# Nanobody mutations against a cyanobacterial HicB antitoxin

The target is a HicB family antitoxin from a type II toxin-antitoxin system of Cyanophyceae.

Target sequence: MEFYSVVLRKSSGYWVALCLENGIVAQGDNPEQSISKLQEAIESFLLVCETEEKVDQSPISILELHEFLTIDEDNKSNSYELRKVYA

Starting nanobody, numbered sequentially along the chain: QVQLVESGGGMVQPGGSLRLSCAASGFGFEASYEHWVRRAPGKGPEWVSTISFGGGGTSYADSVEGRFTISRDNAKNTLYLQMNSLKPEDTALYYCAKDVPFKPGDDSLRWGQGTQVTVSS

Predicted starting complex, target first:
Amino acid sequence: MEFYSVVLRKSSGYWVALCLENGIVAQGDNPEQSISKLQEAIESFLLVCETEEKVDQSPISILELHEFLTIDEDNKSNSYELRKVYA
Amino acid sequence: QVQLVESGGGMVQPGGSLRLSCAASGFGFEASYEHWVRRAPGKGPEWVSTISFGGGGTSYADSVEGRFTISRDNAKNTLYLQMNSLKPEDTALYYCAKDVPFKPGDDSLRWGQGTQVTVSS
């Protein structure tokens, strides 16, 4: 069974889940909804990968991760979670 | 509710320039990948450009690289596309989209209404 590495944070009133292995991101009203939407997006992405040859499946770059982690830097109360997400 | 509203299109001569804007609301704009996609007459959607959360990572289709520049202003929830050295083949309806670029038949890709760019003499 494979899992994805997901960074979960709150931004601008939404919960955001970012998959490190492929750069897929989803947003929801709460942590569980954001993860559910992320799982749906990953499923759709995998279907596209099965039917398309030139789909970029690369992990996010360190630059992109740093950008994600610095969103709302003026807000010092930011918190982040790293989760395993099976999809 | 997610909304993406494109503007800035118009008619220009070959070699001209236009700057497209996309105003975003209803989601965390700064925590989303943003894309430009275009649809030429009688053709399906074509990915044009993508920009990362803070703007440090950009990518372009081969057909526009060197002529188009994607940018974003997270404080204003606005995405931009600077188009220079325009060619007739750039004529298309241009859309902004959030998150995953171009998925066939997938409603998870959010599109605006589009803004028309017409390049002709």

All structures and binding effects described here are computed, not measured.

## Candidate 1: F27T+S52T

F27T+S52T is predicted to bind far more weakly than the starting nanobody, our first template. The binder's Phe27, in CDR1, only grazes the target, while Ser52, in CDR2, rests against target Glu64 and hydrogen-bonds to Glu67. The variant has no reliable pose, and either threonine could be responsible.

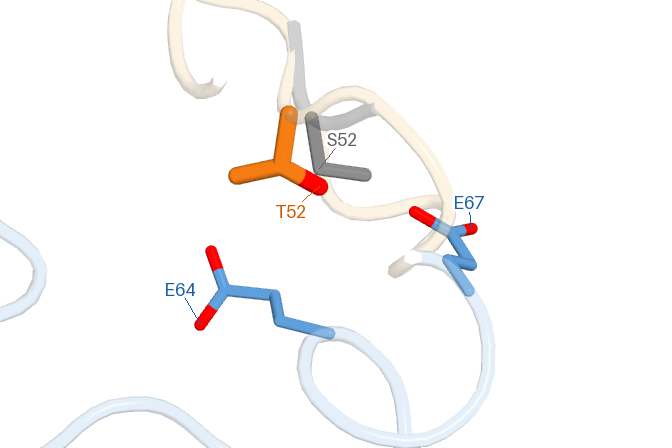
S52T overlaid on the template's pose, with the old side chain gray, the new one orange and target Glu64 and Glu67 blue. These views use one predicted model apiece and draw its polar contacts as dashes; the discussion ignores those that don't recur across predictions.

## Candidate 2: Y33K

Y33K is predicted to bind far more tightly and becomes the template. In CDR1, Tyr33 touches and hydrogen-bonds to target Glu64. Lysine forms a salt bridge with that glutamate, hydrogen-bonds to the target's Gly23 backbone and lies against Val25. Its positive tip and hydrocarbon stem probably suit this mixed acidic and nonpolar patch. Elsewhere, binder Phe53, Val100 and Pro104 gain contacts with target Val25, Ala41 and Val48, respectively.

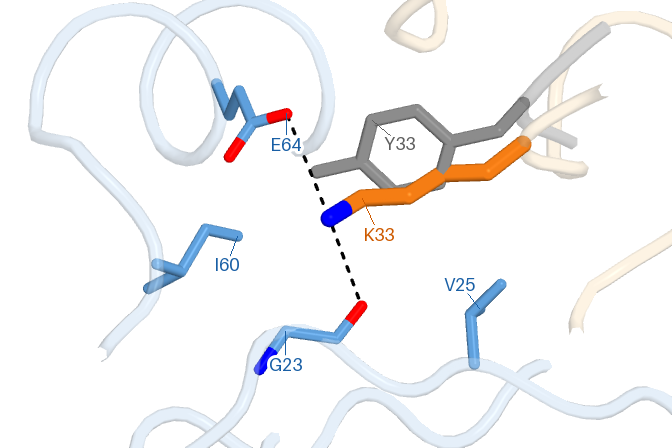
Y33K with target Gly23, Val25, Ile60 and Glu64.

## Candidate 3: D99L

The predicted effect of D99L is strongly negative. Asp99, in CDR3, sits against target Val25. Leucine might seem a natural partner for valine, yet the variant cannot be placed with confidence. That contact alone does not explain the loss.

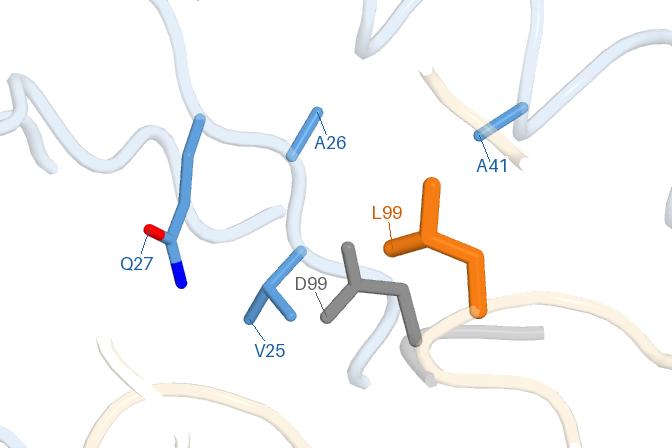
D99L with target Val25, Ala26, Gln27 and Ala41.

## Candidate 4: V100R

V100R is predicted to be very damaging. In CDR3, Val100 nestles against target Ile24 and Ala41. A long, charged arginine probably fits this nonpolar spot poorly, though no dependable pose shows how.

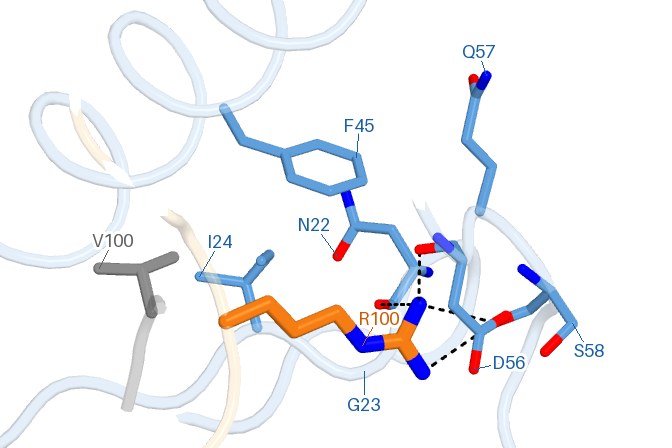
V100R amid target residues including Ile24, Phe45 and Asp56.

## Candidate 5: G28L+D99S

Much weaker binding is predicted for G28L+D99S. In the template, the backbone of CDR1's Gly28 hydrogen-bonds to target Gln27, and Asp99 meets target Val25. Leucine may crowd the backbone bond, but the variant's placement is uncertain and the two effects cannot be separated.

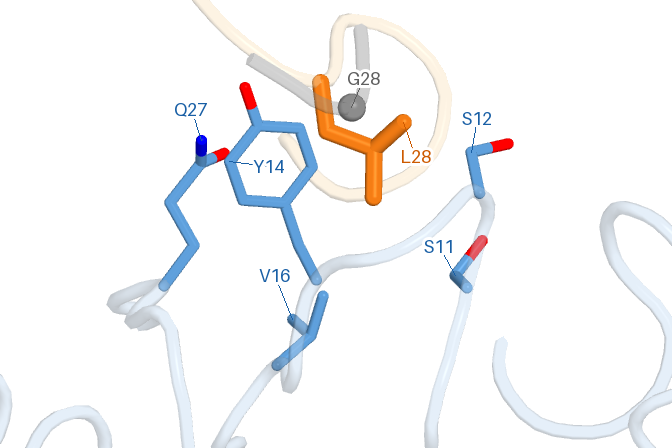
G28L with target Ser11, Ser12, Tyr14, Val16 and Gln27.

## Candidate 6: V100L

V100L is predicted to bind more weakly. Where valine touches target Ile24 and Ala41, leucine finds no lasting contact. Binder Asp99 also loses target Val25, and Pro104 loses target Val48. Both side chains are hydrophobic, so the difference probably lies in how their shapes position CDR3.

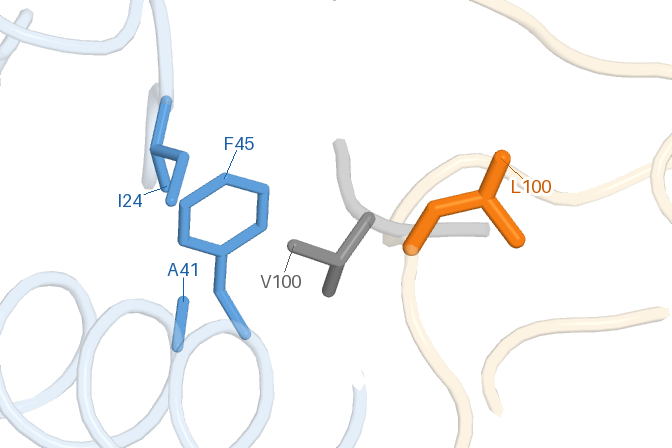
V100L with target Ile24, Ala41 and Phe45.

## Candidate 7: S32T+F53E

For S32T+F53E, the predicted effect is sharply negative. Ser32 in CDR1 hardly meets the target, but Phe53 in CDR2 lies against target Val25, Phe68 and Ile71. Glutamate would bring a negative charge to this greasy patch near target Glu67. That is a plausible cause, although no convincing pose emerges and S32T may contribute.

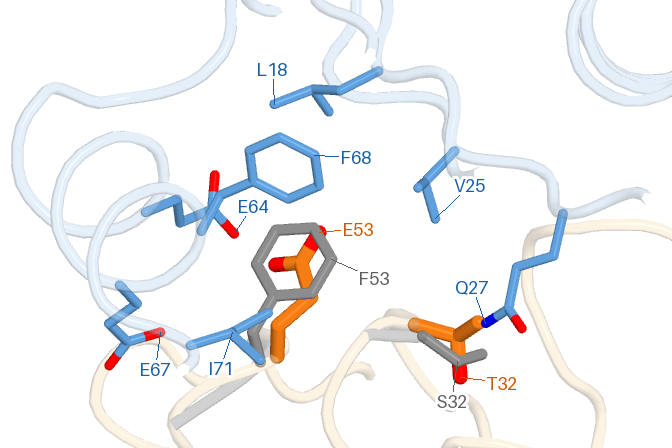
S32T+F53E overlaid on the template's pose, with target residues including Val25, Glu67, Phe68 and Ile71.

## Candidate 8: G56N+P104N

G56N+P104N is predicted to be highly damaging. In CDR2, Asn56 keeps glycine's backbone hydrogen bond to target Glu67, adds another bond to it and touches Leu63. In CDR3, proline's packing against target Val48 gives way to glancing contact with Ser44 and Leu47. Losing that rigid, nonpolar ring may outweigh the gains, or position 56 may need glycine's flexibility.

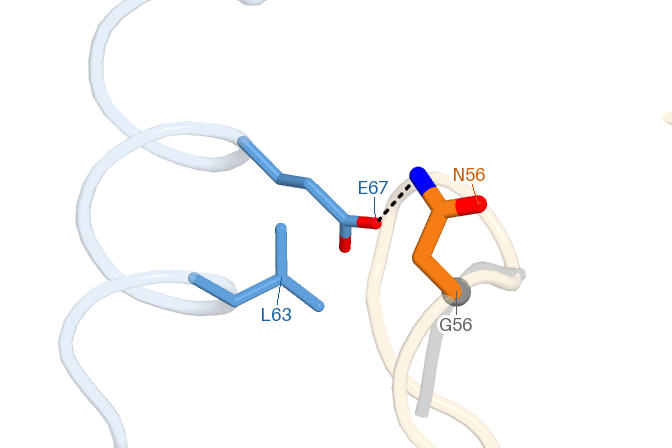
G56N with target Leu63 and Glu67.

## Candidate 9: G28L+G55R

G28L+G55R is predicted to bind much more weakly. The template's Gly28 bonds through its backbone to target Gln27, while Gly55 in CDR2 just brushes target Glu67. The variant lacks a trustworthy pose. Either loop may rely on backbone angles that come easily only to glycine.

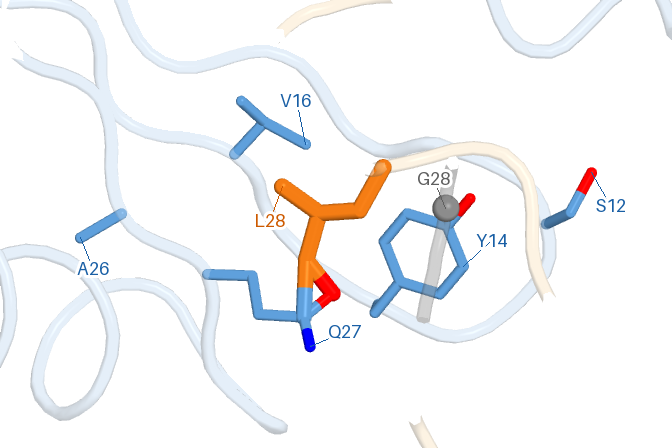
G28L with target Ser12, Tyr14, Val16, Ala26 and Gln27.

## Candidate 10: D99P

D99P has a large negative predicted effect. Aspartate rests on target Val25, whereas the proline variant has no clear binding position. Proline removes the carboxylate and restricts the backbone, and either change could reshape CDR3.

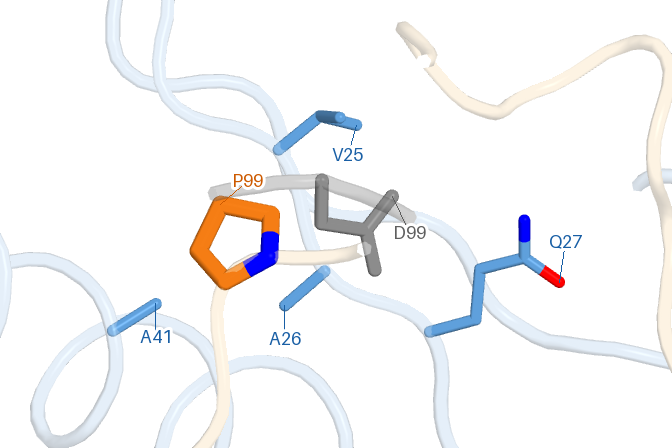
D99P overlaid on the template's pose, with target Val25, Ala26, Gln27 and Ala41.

## Candidate 11: G56S+D99G

The prediction for G56S+D99G is far weaker binding. Ser56 retains the backbone bond to target Glu67, adds another hydrogen bond there and reaches Leu63, but Gly99 loses hold of target Val25. Binder Val100 trades target Ala41 for Phe45, Pro104 leaves target Val48, and Asp106 gains a hydrogen bond to target Ser44. This suggests an unfavorable shift of CDR3, though neither mutation is tested alone.

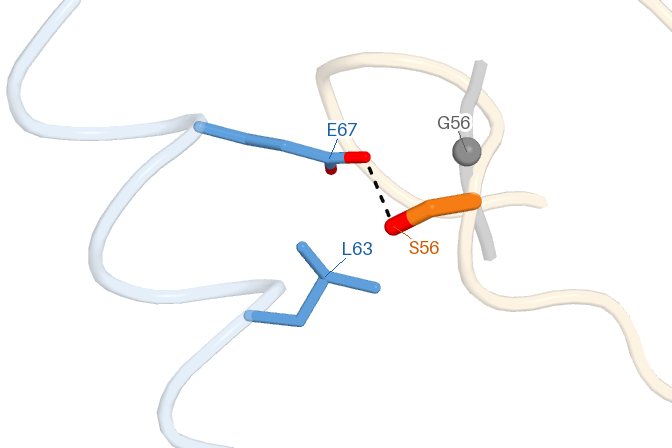
G56S with target Leu63 and Glu67.

## Candidate 12: F27L+D99T

F27L+D99T is predicted to be severely damaging. The template's Phe27 skims target Tyr14 and Gln27, and its Asp99 touches target Val25. The new contacts are uncertain. The result fits the other Asp99 replacements, but Phe27 might also support CDR1 from within.

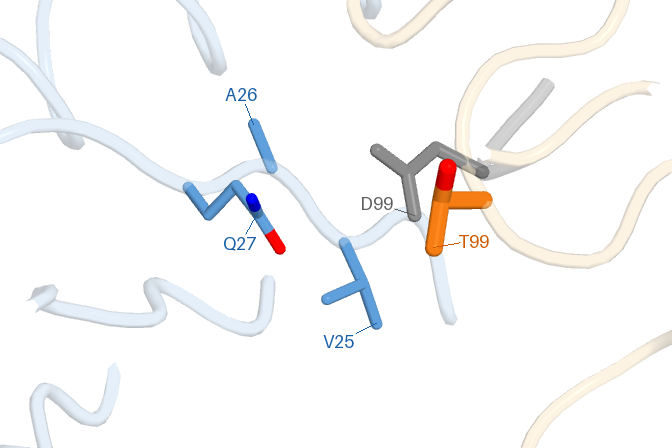
D99T with target Val25, Ala26 and Gln27.

## Candidate 13: G54H+G55R

With G54H+G55R, predicted binding is far weaker. Both CDR2 glycines lie by target Glu67, with Gly54 hydrogen-bonding to it through the backbone. Two bulky neighbors may distort this turn, but there is no reliable pose to confirm it.

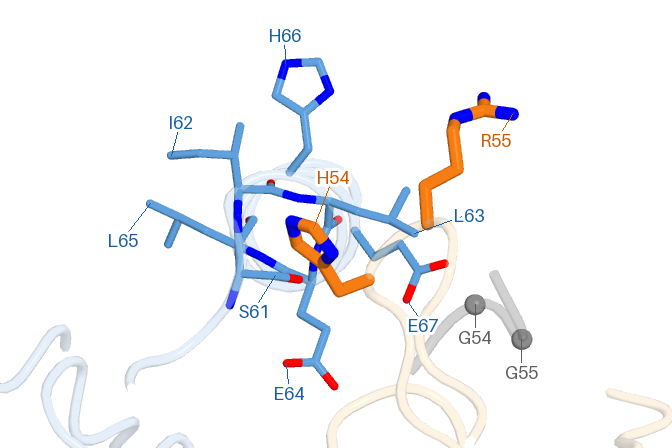
G54H+G55R overlaid on the template's pose, with target Ser61 through Glu67.

## Candidate 14: F53M

The predicted effect of F53M is negative. Methionine still touches target Val25, Phe68 and Ile71, but the backbone bond to Glu67 disappears. Binder Gly26 loses its backbone bond to target Tyr14, and CDR3 loses target Val25 and Val48. A new salt bridge from binder Asp62 to target Lys54 does not compensate. The rigid aromatic ring may seat the whole nanobody better than a flexible chain does.

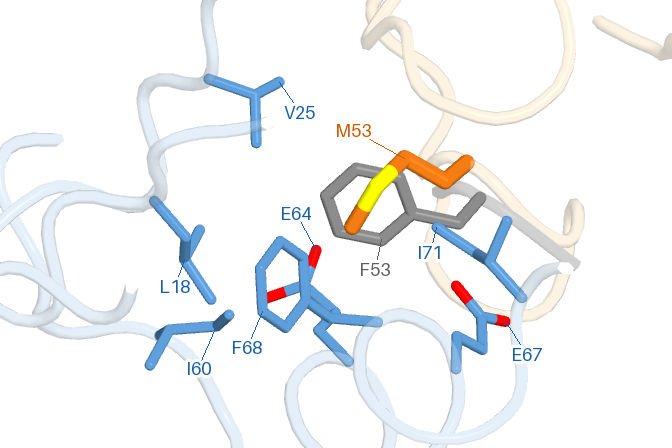
F53M amid target residues including Val25, Glu67, Phe68 and Ile71.

## Candidate 15: A31R+G54R

A31R+G54R is predicted to bind far more weakly. Ala31 in CDR1 fits against target Val16 and bonds through its backbone to Gln27, as Gly54 does to target Glu67. Arginine may be too large for alanine's place, although the variant's pose is unresolved and either mutation could be at fault.

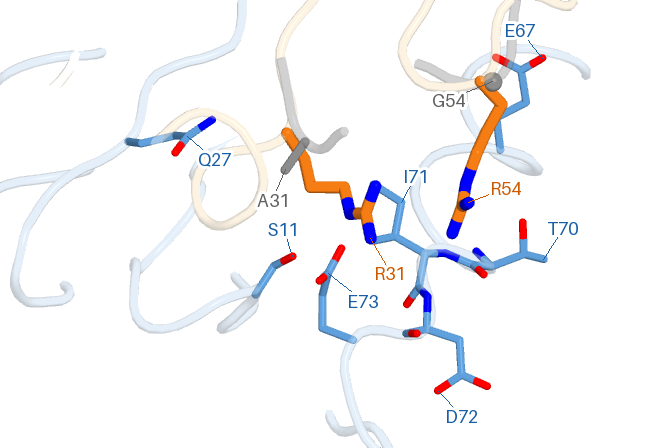
A31R+G54R with target Ser11, Gln27, Glu67 and Thr70 through Glu73.

## Candidate 16: G54K+V100Q

G54K+V100Q is predicted to be advantageous, and both mutations join Y33K in the template. Lys54 preserves the backbone bond to target Glu67, leans on Glu67 and Thr70, and hydrogen-bonds to Thr70's backbone and side chain. Gln100 keeps valine's contact with target Ala41 but loses Ile24, while binder Pro104 gains target Ser44. Lysine's reach toward Thr70 may explain the improvement, but the credit belongs to the pair.

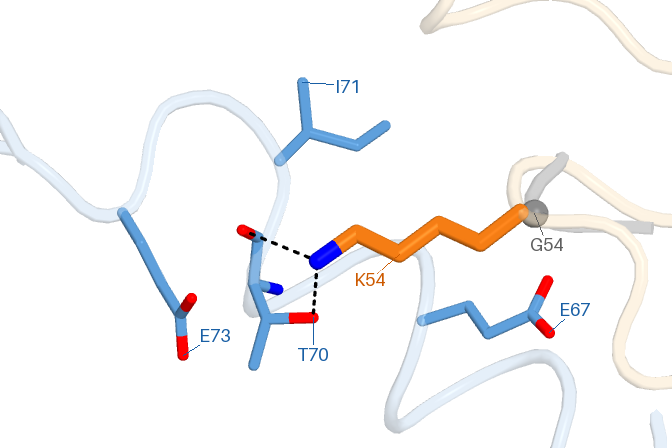
G54K with target Glu67, Thr70, Ile71 and Glu73.

## Candidate 17: G55E+D99V

G55E+D99V is predicted to be very damaging to the new template. Binder Gly55 lightly touches target Glu67 and Asp99 contacts target Val25, while their replacements cannot be placed reliably. Repulsion between the glutamates is possible, and losing Asp99 is again suspect.

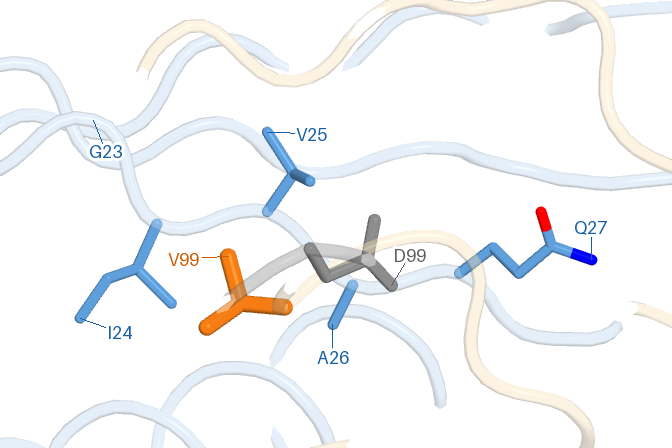
D99V with target Gly23 through Gln27.

## Candidate 18: K33N

K33N is predicted to bind much more weakly. Lys33 engages target Gly23, Val25 and Glu64, whereas the asparagine variant has no dependable pose. Short and neutral, asparagine cannot form the salt bridge and probably lacks the reach for the other contacts.

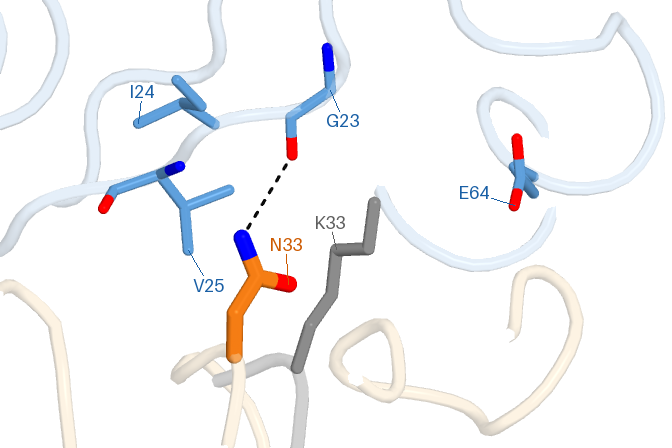
K33N with target Gly23, Ile24, Val25 and Glu64.

## What the predictions favor

The best design is candidate 16, carrying Y33K+G54K+V100Q. It is predicted to bind far more tightly than the start, with moderate confidence in its modelled interface.

Final sequence: QVQLVESGGGMVQPGGSLRLSCAASGFGFEASKEHWVRRAPGKGPEWVSTISFKGGGTSYADSVEGRFTISRDNAKNTLYLQMNSLKPEDTALYYCAKDQPFKPGDDSLRWGQGTQVTVSS

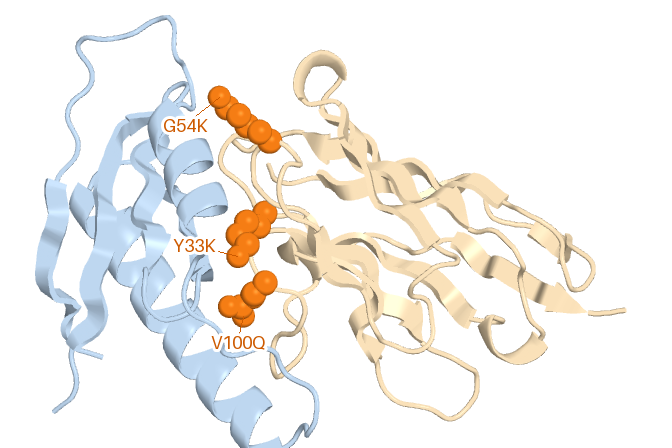
The final complex, with the target pale blue, the binder pale orange and the Y33K+G54K+V100Q side chains as orange spheres.

In CDR1, the predictions strongly favor lysine at position 33 over tyrosine or asparagine, probably because it both covers target Val25 and pairs with Glu64. They also favor keeping the small Gly26, Gly28 and Ala31, whose backbones bond to target Tyr14 or Gln27.

In CDR2, they favor aromatic Phe53 against target Val25, Phe68 and Ile71, with binder Ser52 and the backbones of positions 53, 54 and 56 holding target Glu67. Lys54 extends this interface to target Thr70 and is favored together with Gln100.

In CDR3, the preferred arrangement keeps Asp99 on target Val25, valine or glutamine at 100 on target Ala41, and nonpolar Phe102 and Pro104 on target Val48.

The predictions argue against replacing Asp99, swapping out Phe53, or putting leucine or arginine at 100. Paired mutations also suggest avoiding bulk at 28, 31 and 55, and show that extra hydrogen bonds at 56 do not guarantee tighter predicted binding.